Client: How does a nanobody grip a surface where aromatic rings lie among acidic and basic side chains? The target is a MoaF-like domain-containing protein from Flammeovirgaceae.

Target: MNKKDLAGKTLVYAYDNGESYQLDFEEKLVKWTCIAGSAKGYSGTEIYDFAEVAPDILFVSWLEKSREVVSAVFNLNTMKVFCSYVYEMEKHQWEGKIISFSGR

Starting nanobody, numbered sequentially: QVQLVESGGGLVQPGGSLRLSCAASGFTFSKYDMAWFRQAPGKEREGVSWLRSSDGYTTYVDSVKDRFTISRHNANNTVYLQMNMLKPEDTAIYYCAAARSISLRRLMETMEYWGQGTQVTVSS

The two are predicted to dock like this:
């Protein structure tokens, strides 16, 4: 799977901390939307990097205009997500569940 | 000793405008990021906008983008929220808040100081 295969797909996931996100993929850009949690209703569109690091294990990362860095691993075999989030001198690691991965 | 005092709330018709002010004291205003939150009856408090002190970066929740503008005036220790094209769903208590570093993904958790709020009601 490459970025062309991701284009048109939507990924919905929720972290154990109560925050939930939707990613809408294009070939070069990803739109993220917070659908639950402290940033609910915020969204952004970013250039992203992608690799399928093993069958159905997706590694996605991007830099947001706020200077926040998001790196996430989506394991479609287990429906689990793991995220590293960096802003300034803060680093947080969260985990959660994939709700859906679907496309047109 | 720290105070954030909101003003400028009130009753307004749909499509109208209001300008909220938040006067700050008791801390070095220029070193703090400033934010506006709102809470409608029976709802959780949500972030509306915040402004980063270090570079002036601003952000807005999608529902108020292009209608609301956050700004600050360091000389009088005041942050503003200009609210245009108001809708009934903007009805809420609006709170000023401050933190030394605001993180979008930890928005509520990073706030250090809160105002008491000012009511905005958008109704015919």

Consultant: It must cover those rings while accommodating the charges beside them. All structures and binding outcomes here are computed predictions, not measurements. Each round mutates the parent, the best design so far.

Client: What do L104V, R106G and L107T do together in CDR3?

Consultant: They are expected to reduce affinity. Val104 keeps the target's Trp32 and Tyr42 but loses Ala39, while Thr107 rests against its Ser38. Gly106 gives up arginine's salt bridge to target Glu90 and packing against His92 and Trp94. That loss looks costly, but no mutation is isolated.

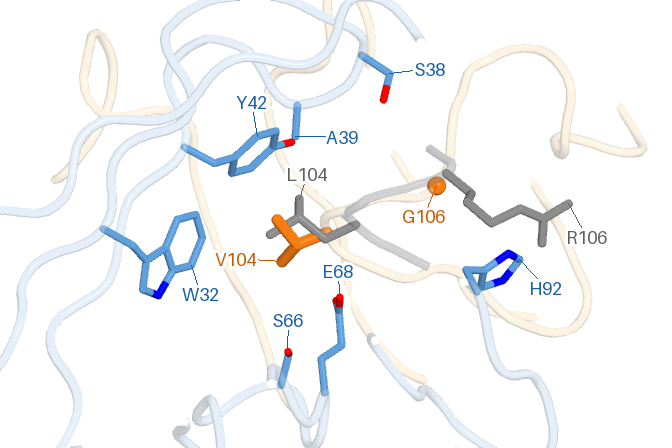
L104V and R106G near target Trp32, Tyr42 and His92, with old side chains gray, new ones orange and target residues blue. The close-ups each come from a single predicted structure, whose polar contacts are dashed; the text counts only contacts that most of the models share.

Client: And R105H, in the same loop?

Consultant: This is expected to enhance affinity, and it becomes the parent. Arginine forms salt bridges with the target's Glu64 and Glu68. Histidine instead hydrogen-bonds to target Tyr21 and Glu64, keeps packing against Tyr21 and Tyr85, and adds Trp32. A compact polar ring apparently suits this aromatic, acidic pocket.

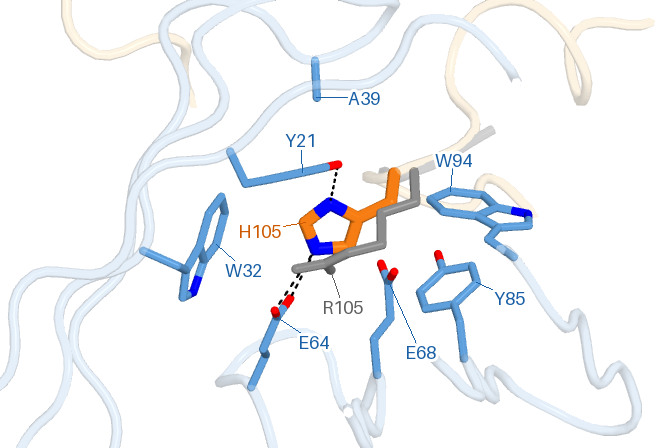
R105H among target Tyr21, Trp32, Glu64 and Tyr85.

Client: What about S103I, also in CDR3?

Consultant: It is expected to hurt. Serine's hydrogen bond to target Tyr85 disappears, and isoleucine lies against the target's Glu68, Glu90 and His92, probably poor company for a hydrocarbon.

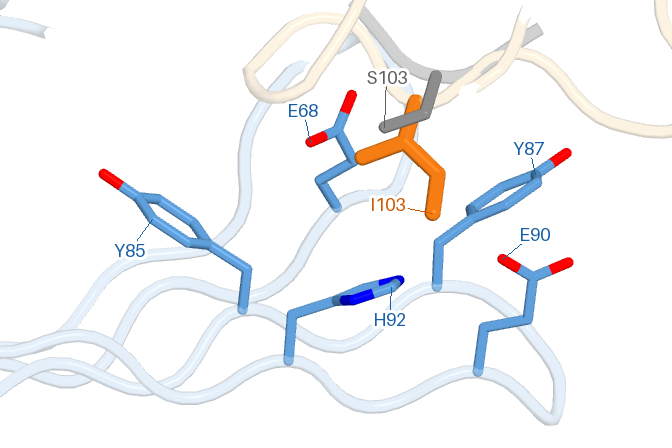
S103I near target Glu68, Tyr85, Glu90 and His92.

Client: Next door, I102D?

Consultant: Affinity is expected to fall. Isoleucine only grazes target Tyr87. Aspartate packs against it but approaches the target's Glu88, suggesting repulsion, and the binder's framework loses backbone hydrogen bonds to target Tyr42.

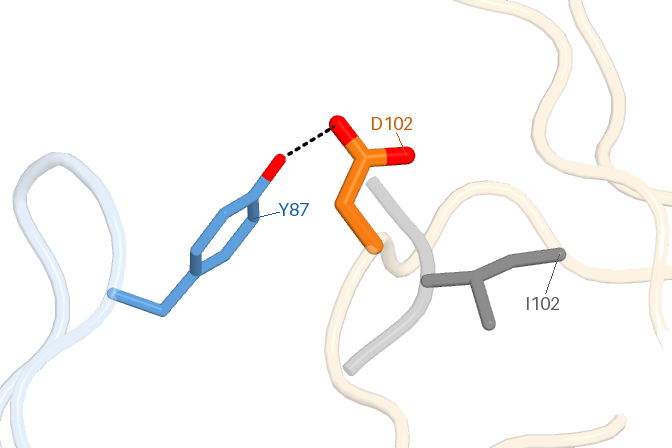
I102D beside target Tyr87.

Client: How does R106D fare in CDR3?

Consultant: It is expected to hurt badly. Arginine pairs with target Glu90 and lies against Tyr85, His92 and Trp94. Aspartate yields no reliable binding arrangement, plausibly because it shortens the side chain and reverses its charge.

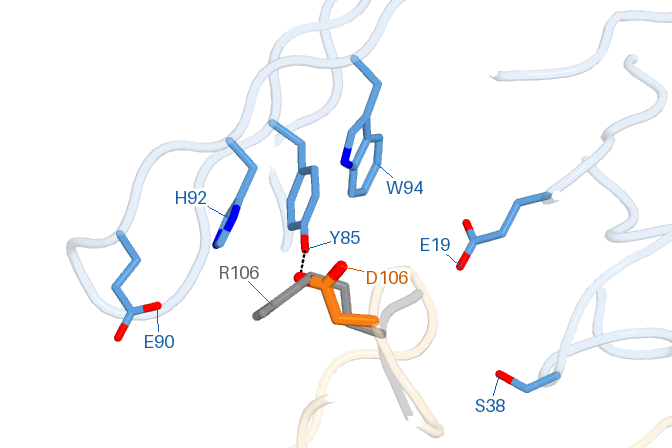
R106D near target Glu90, His92 and Trp94.

Client: Over in CDR2, R52Y?

Consultant: A large loss of affinity is expected. Although close to the target's positive Arg67, arginine hydrogen-bonds to target Tyr87 and the Ser66 backbone. With tyrosine, the complex cannot be placed with confidence; a rigid ring may be unable to span those partners.

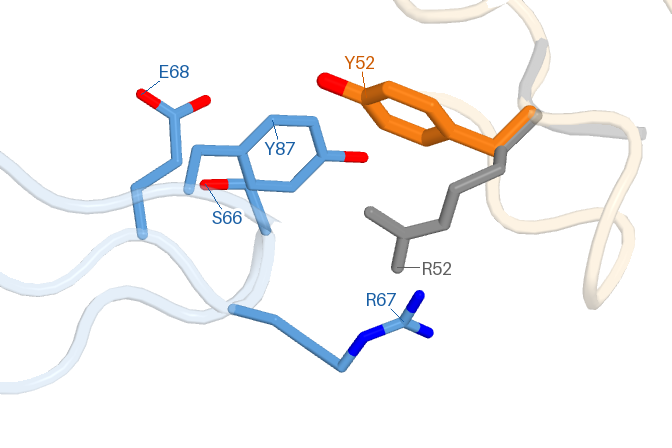
R52Y laid onto the parent's pose, near target Ser66, Arg67 and Tyr87.

Client: And Y57L in that loop?

Consultant: Leucine is expected to reduce affinity sharply. Tyrosine covers the target's Lys65 and Ser66, whereas leucine reaches only Ser66. A broad ring probably makes a better shelf for lysine's long chain.

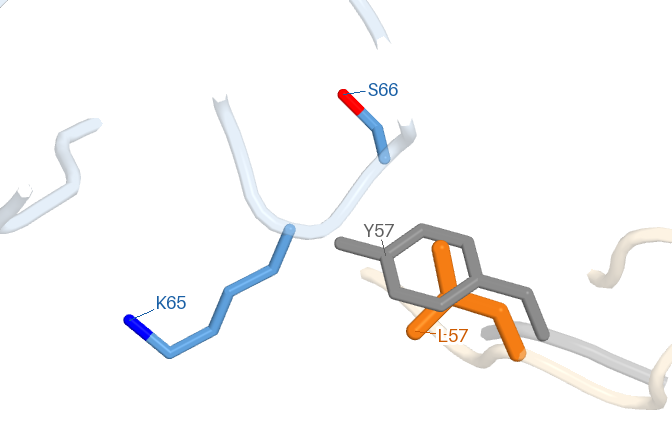
Y57L beside target Lys65 and Ser66.

Client: What does D55Y do, also in CDR2?

Consultant: It is expected to hurt considerably. Tyrosine packs against target Arg67 and hydrogen-bonds to the Ser66 backbone, but aspartate's salt bridge with Arg67 is gone. The new contacts seem a poor substitute for charge pairing.

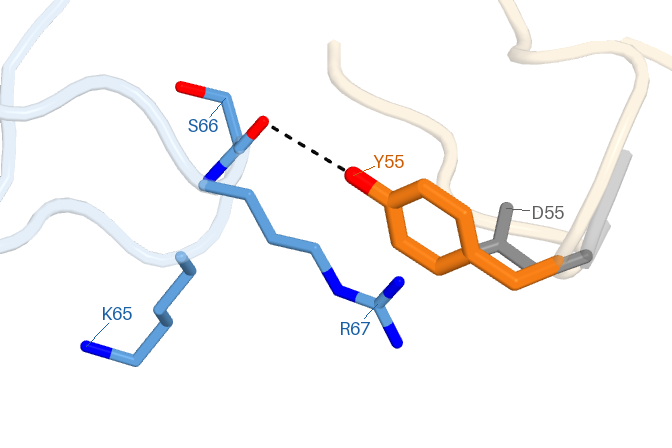
D55Y near target Ser66 and Arg67.

Client: Back in CDR3, what about I102V, L107I and M108R?

Consultant: Together they are expected to help, and all three carry forward. Val102 still just brushes target Tyr87. Ile107 trades packing against target Tyr42 for a backbone hydrogen bond to Ser38; Arg108 adds another while keeping methionine's packing there. The binder's Ser103 also switches its hydrogen bond from target Tyr85 to Glu68. This round cannot apportion the credit.

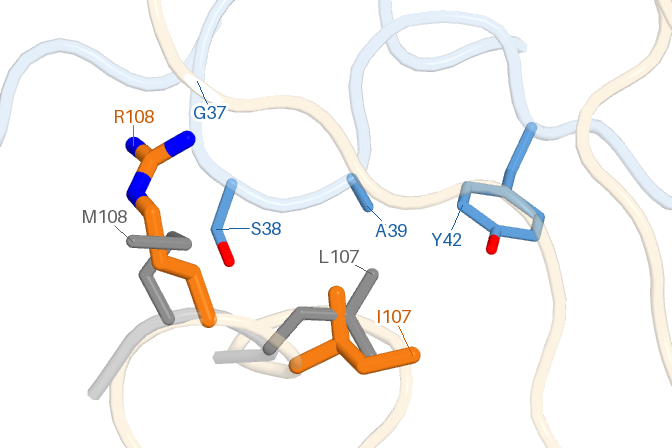
L107I and M108R near target Ser38 and Tyr42.

Client: Then R108Q?

Consultant: Expected affinity is essentially unchanged, so the parent stays. Glutamine loses packing against target Ser38 but keeps the backbone hydrogen bond, suggesting that positive charge is dispensable here.

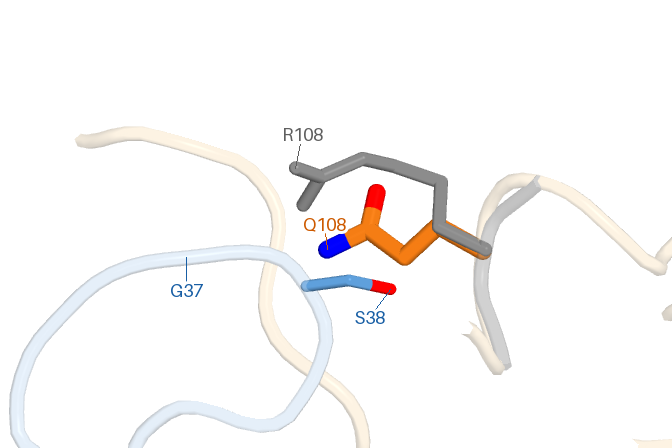
R108Q beside target Gly37 and Ser38.

Client: And reverting with V102I?

Consultant: That is expected to reduce affinity, which supports valine's own contribution. Both residues hardly reach the target, but the binder's Ser103 and His105 shift hydrogen bonds from target Glu68 to Tyr85. The effect may be indirect, through loop shape.

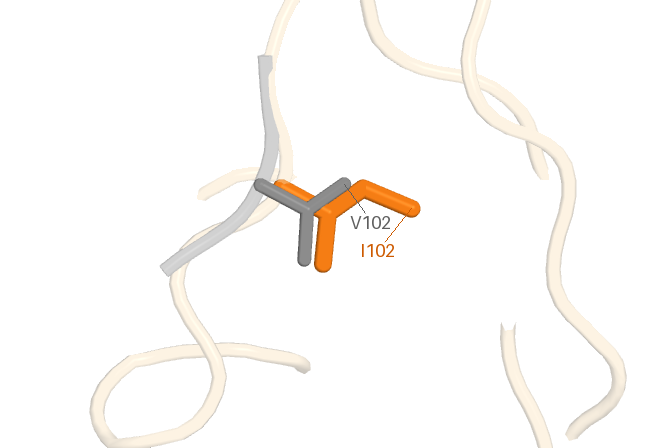
V102I, with no target residue close enough to draw.

Client: What happens with H105F?

Consultant: Phenylalanine is expected to hurt greatly. It still packs against the target's Tyr21 and Tyr85, but cannot make histidine's side-chain hydrogen bonds to Tyr21 and Glu64. The pocket seems to need polarity as well as a ring.

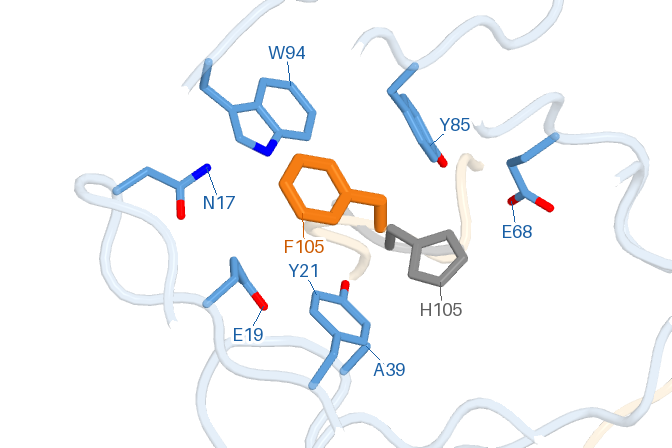
H105F among target Glu19, Tyr21, Tyr85 and Trp94.

Client: Returning to CDR2, D55S?

Consultant: Affinity is expected to drop steeply. Serine makes no lasting target contact. Like tyrosine, it forfeits the salt bridge to target Arg67, strengthening the case for an acid here.

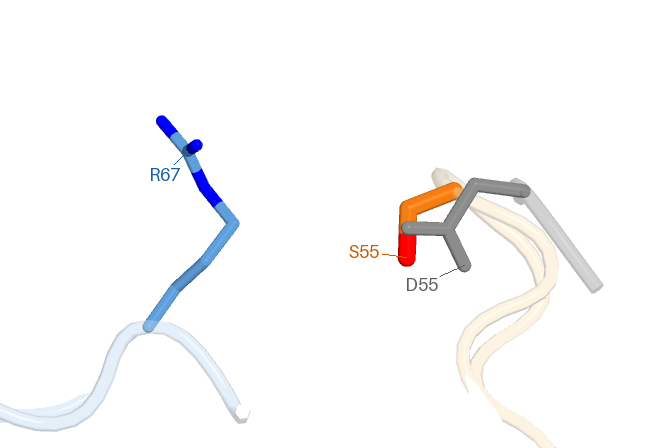
D55S near target Arg67.

Client: How about T110N in CDR3?

Consultant: It is expected to enhance affinity and joins the parent. Neither residue steadily touches the target, so local contacts do not explain the gain. Elsewhere, framework Glu46 acquires a salt bridge to target Lys40, and the binder's His105 packs against target Glu68.

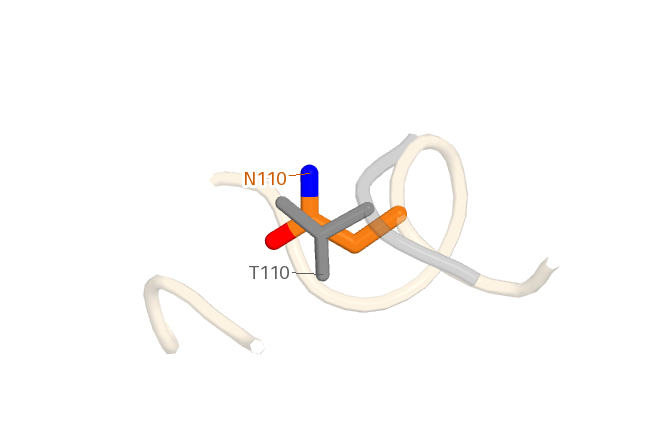
T110N, with no target residue within drawing range.

Client: What does R52Y do on this parent?

Consultant: Again it is expected to hurt severely. Arginine still links target Tyr87 and the Ser66 backbone, and tyrosine leaves no dependable pose.

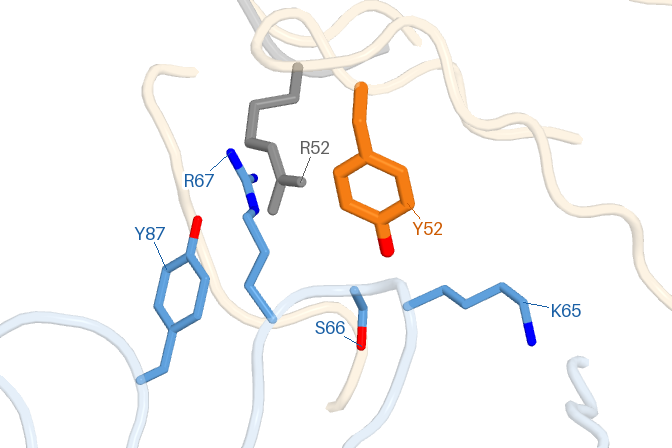
R52Y near target Ser66, Arg67 and Tyr87.

Client: And V102F in CDR3?

Consultant: It is expected to reduce affinity substantially. Like valine, phenylalanine only skims target Tyr87, and the binder's Glu46 loses its bridge to target Lys40. The contacts explain little, though bulk may disturb the loop.

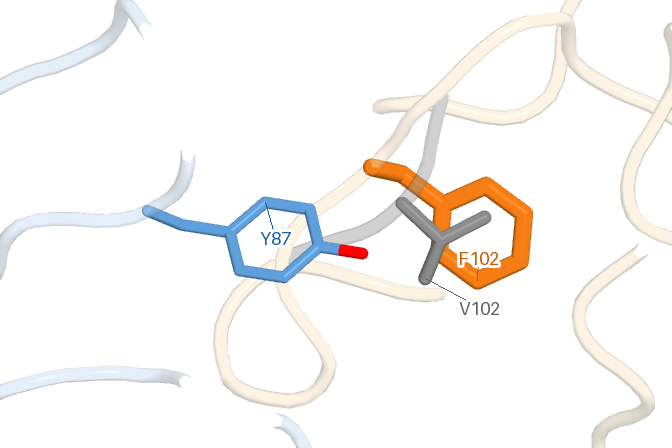
V102F beside target Tyr87.

Client: What about S54K in CDR2?

Consultant: It is expected to make little difference and is not kept. Serine hardly meets target Arg67, while lysine forms a salt bridge with target Glu88. The cost of ordering and desolvating lysine may cancel that gain.

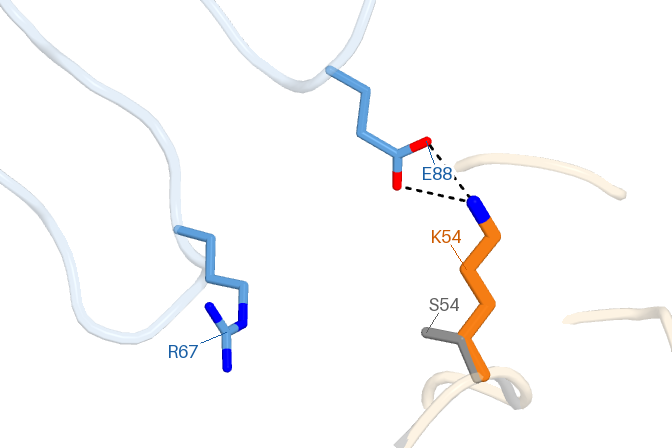
S54K near target Arg67 and Glu88.

Client: And Y57F in CDR2, with S101R and R108L in CDR3?

Consultant: The set is expected to leave affinity about level, so the parent stands. Phe57 retains the target's Lys65 and Ser66, and Leu108 retains both kinds of contact with its Ser38. Position 101 goes from grazing target Tyr87 to pairing with Glu90, while the bridge to target Lys40 disappears. Gains and losses could be offsetting.

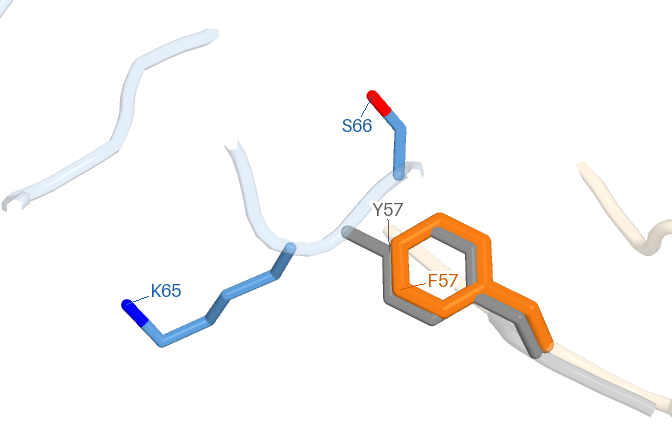
Y57F beside target Lys65 and Ser66.

Client: Which design comes out best overall?

Consultant: The one carrying I102V, R105H, L107I, M108R and T110N. It is expected to bind far better than the start, with a confidently modelled interface.

Its sequence: QVQLVESGGGLVQPGGSLRLSCAASGFTFSKYDMAWFRQAPGKEREGVSWLRSSDGYTTYVDSVKDRFTISRHNANNTVYLQMNMLKPEDTAIYYCAAARSVSLHRIRENMEYWGQGTQVTVSS

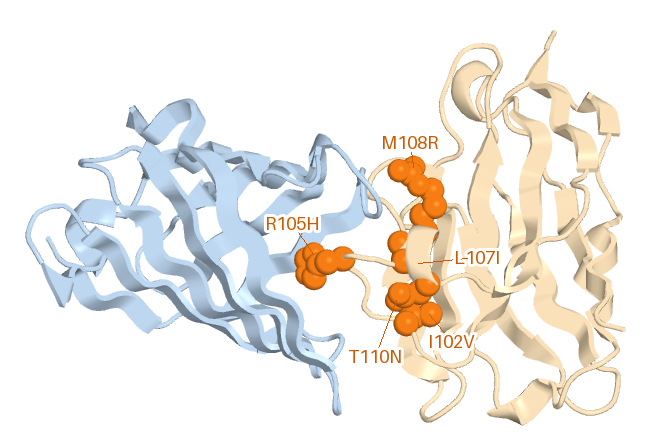
The final complex, with the target pale blue, the binder pale orange and side chains that differ from the start as orange spheres.

Client: So what does this target want from a binder?

Consultant: In CDR3, the predictions favor a polar ring, His105, against the target's Tyr21, Trp32 and Glu64, and a long, positive Arg106 over its His92 and Trp94. They also favor a small nonpolar Val102, a hydrogen-bonding Ser103 and, for unclear reasons, Asn110. The binder's Leu104 covers target Trp32 and Tyr42, while positions 107 and 108 hold target Ser38 through backbone bonds, leaving latitude in the side chain at 108.

In CDR2, they favor Arg52 for hydrogen bonds to target Ser66 and Tyr87, an acid at 55 facing target Arg67, and an aromatic ring at 57 against target Lys65. They argue against acids at binder positions 102 and 106, extra bulk at 102, hydrocarbon side chains at 103 and 105, and tyrosine at 52. An added salt bridge alone is no guarantee of better predicted affinity.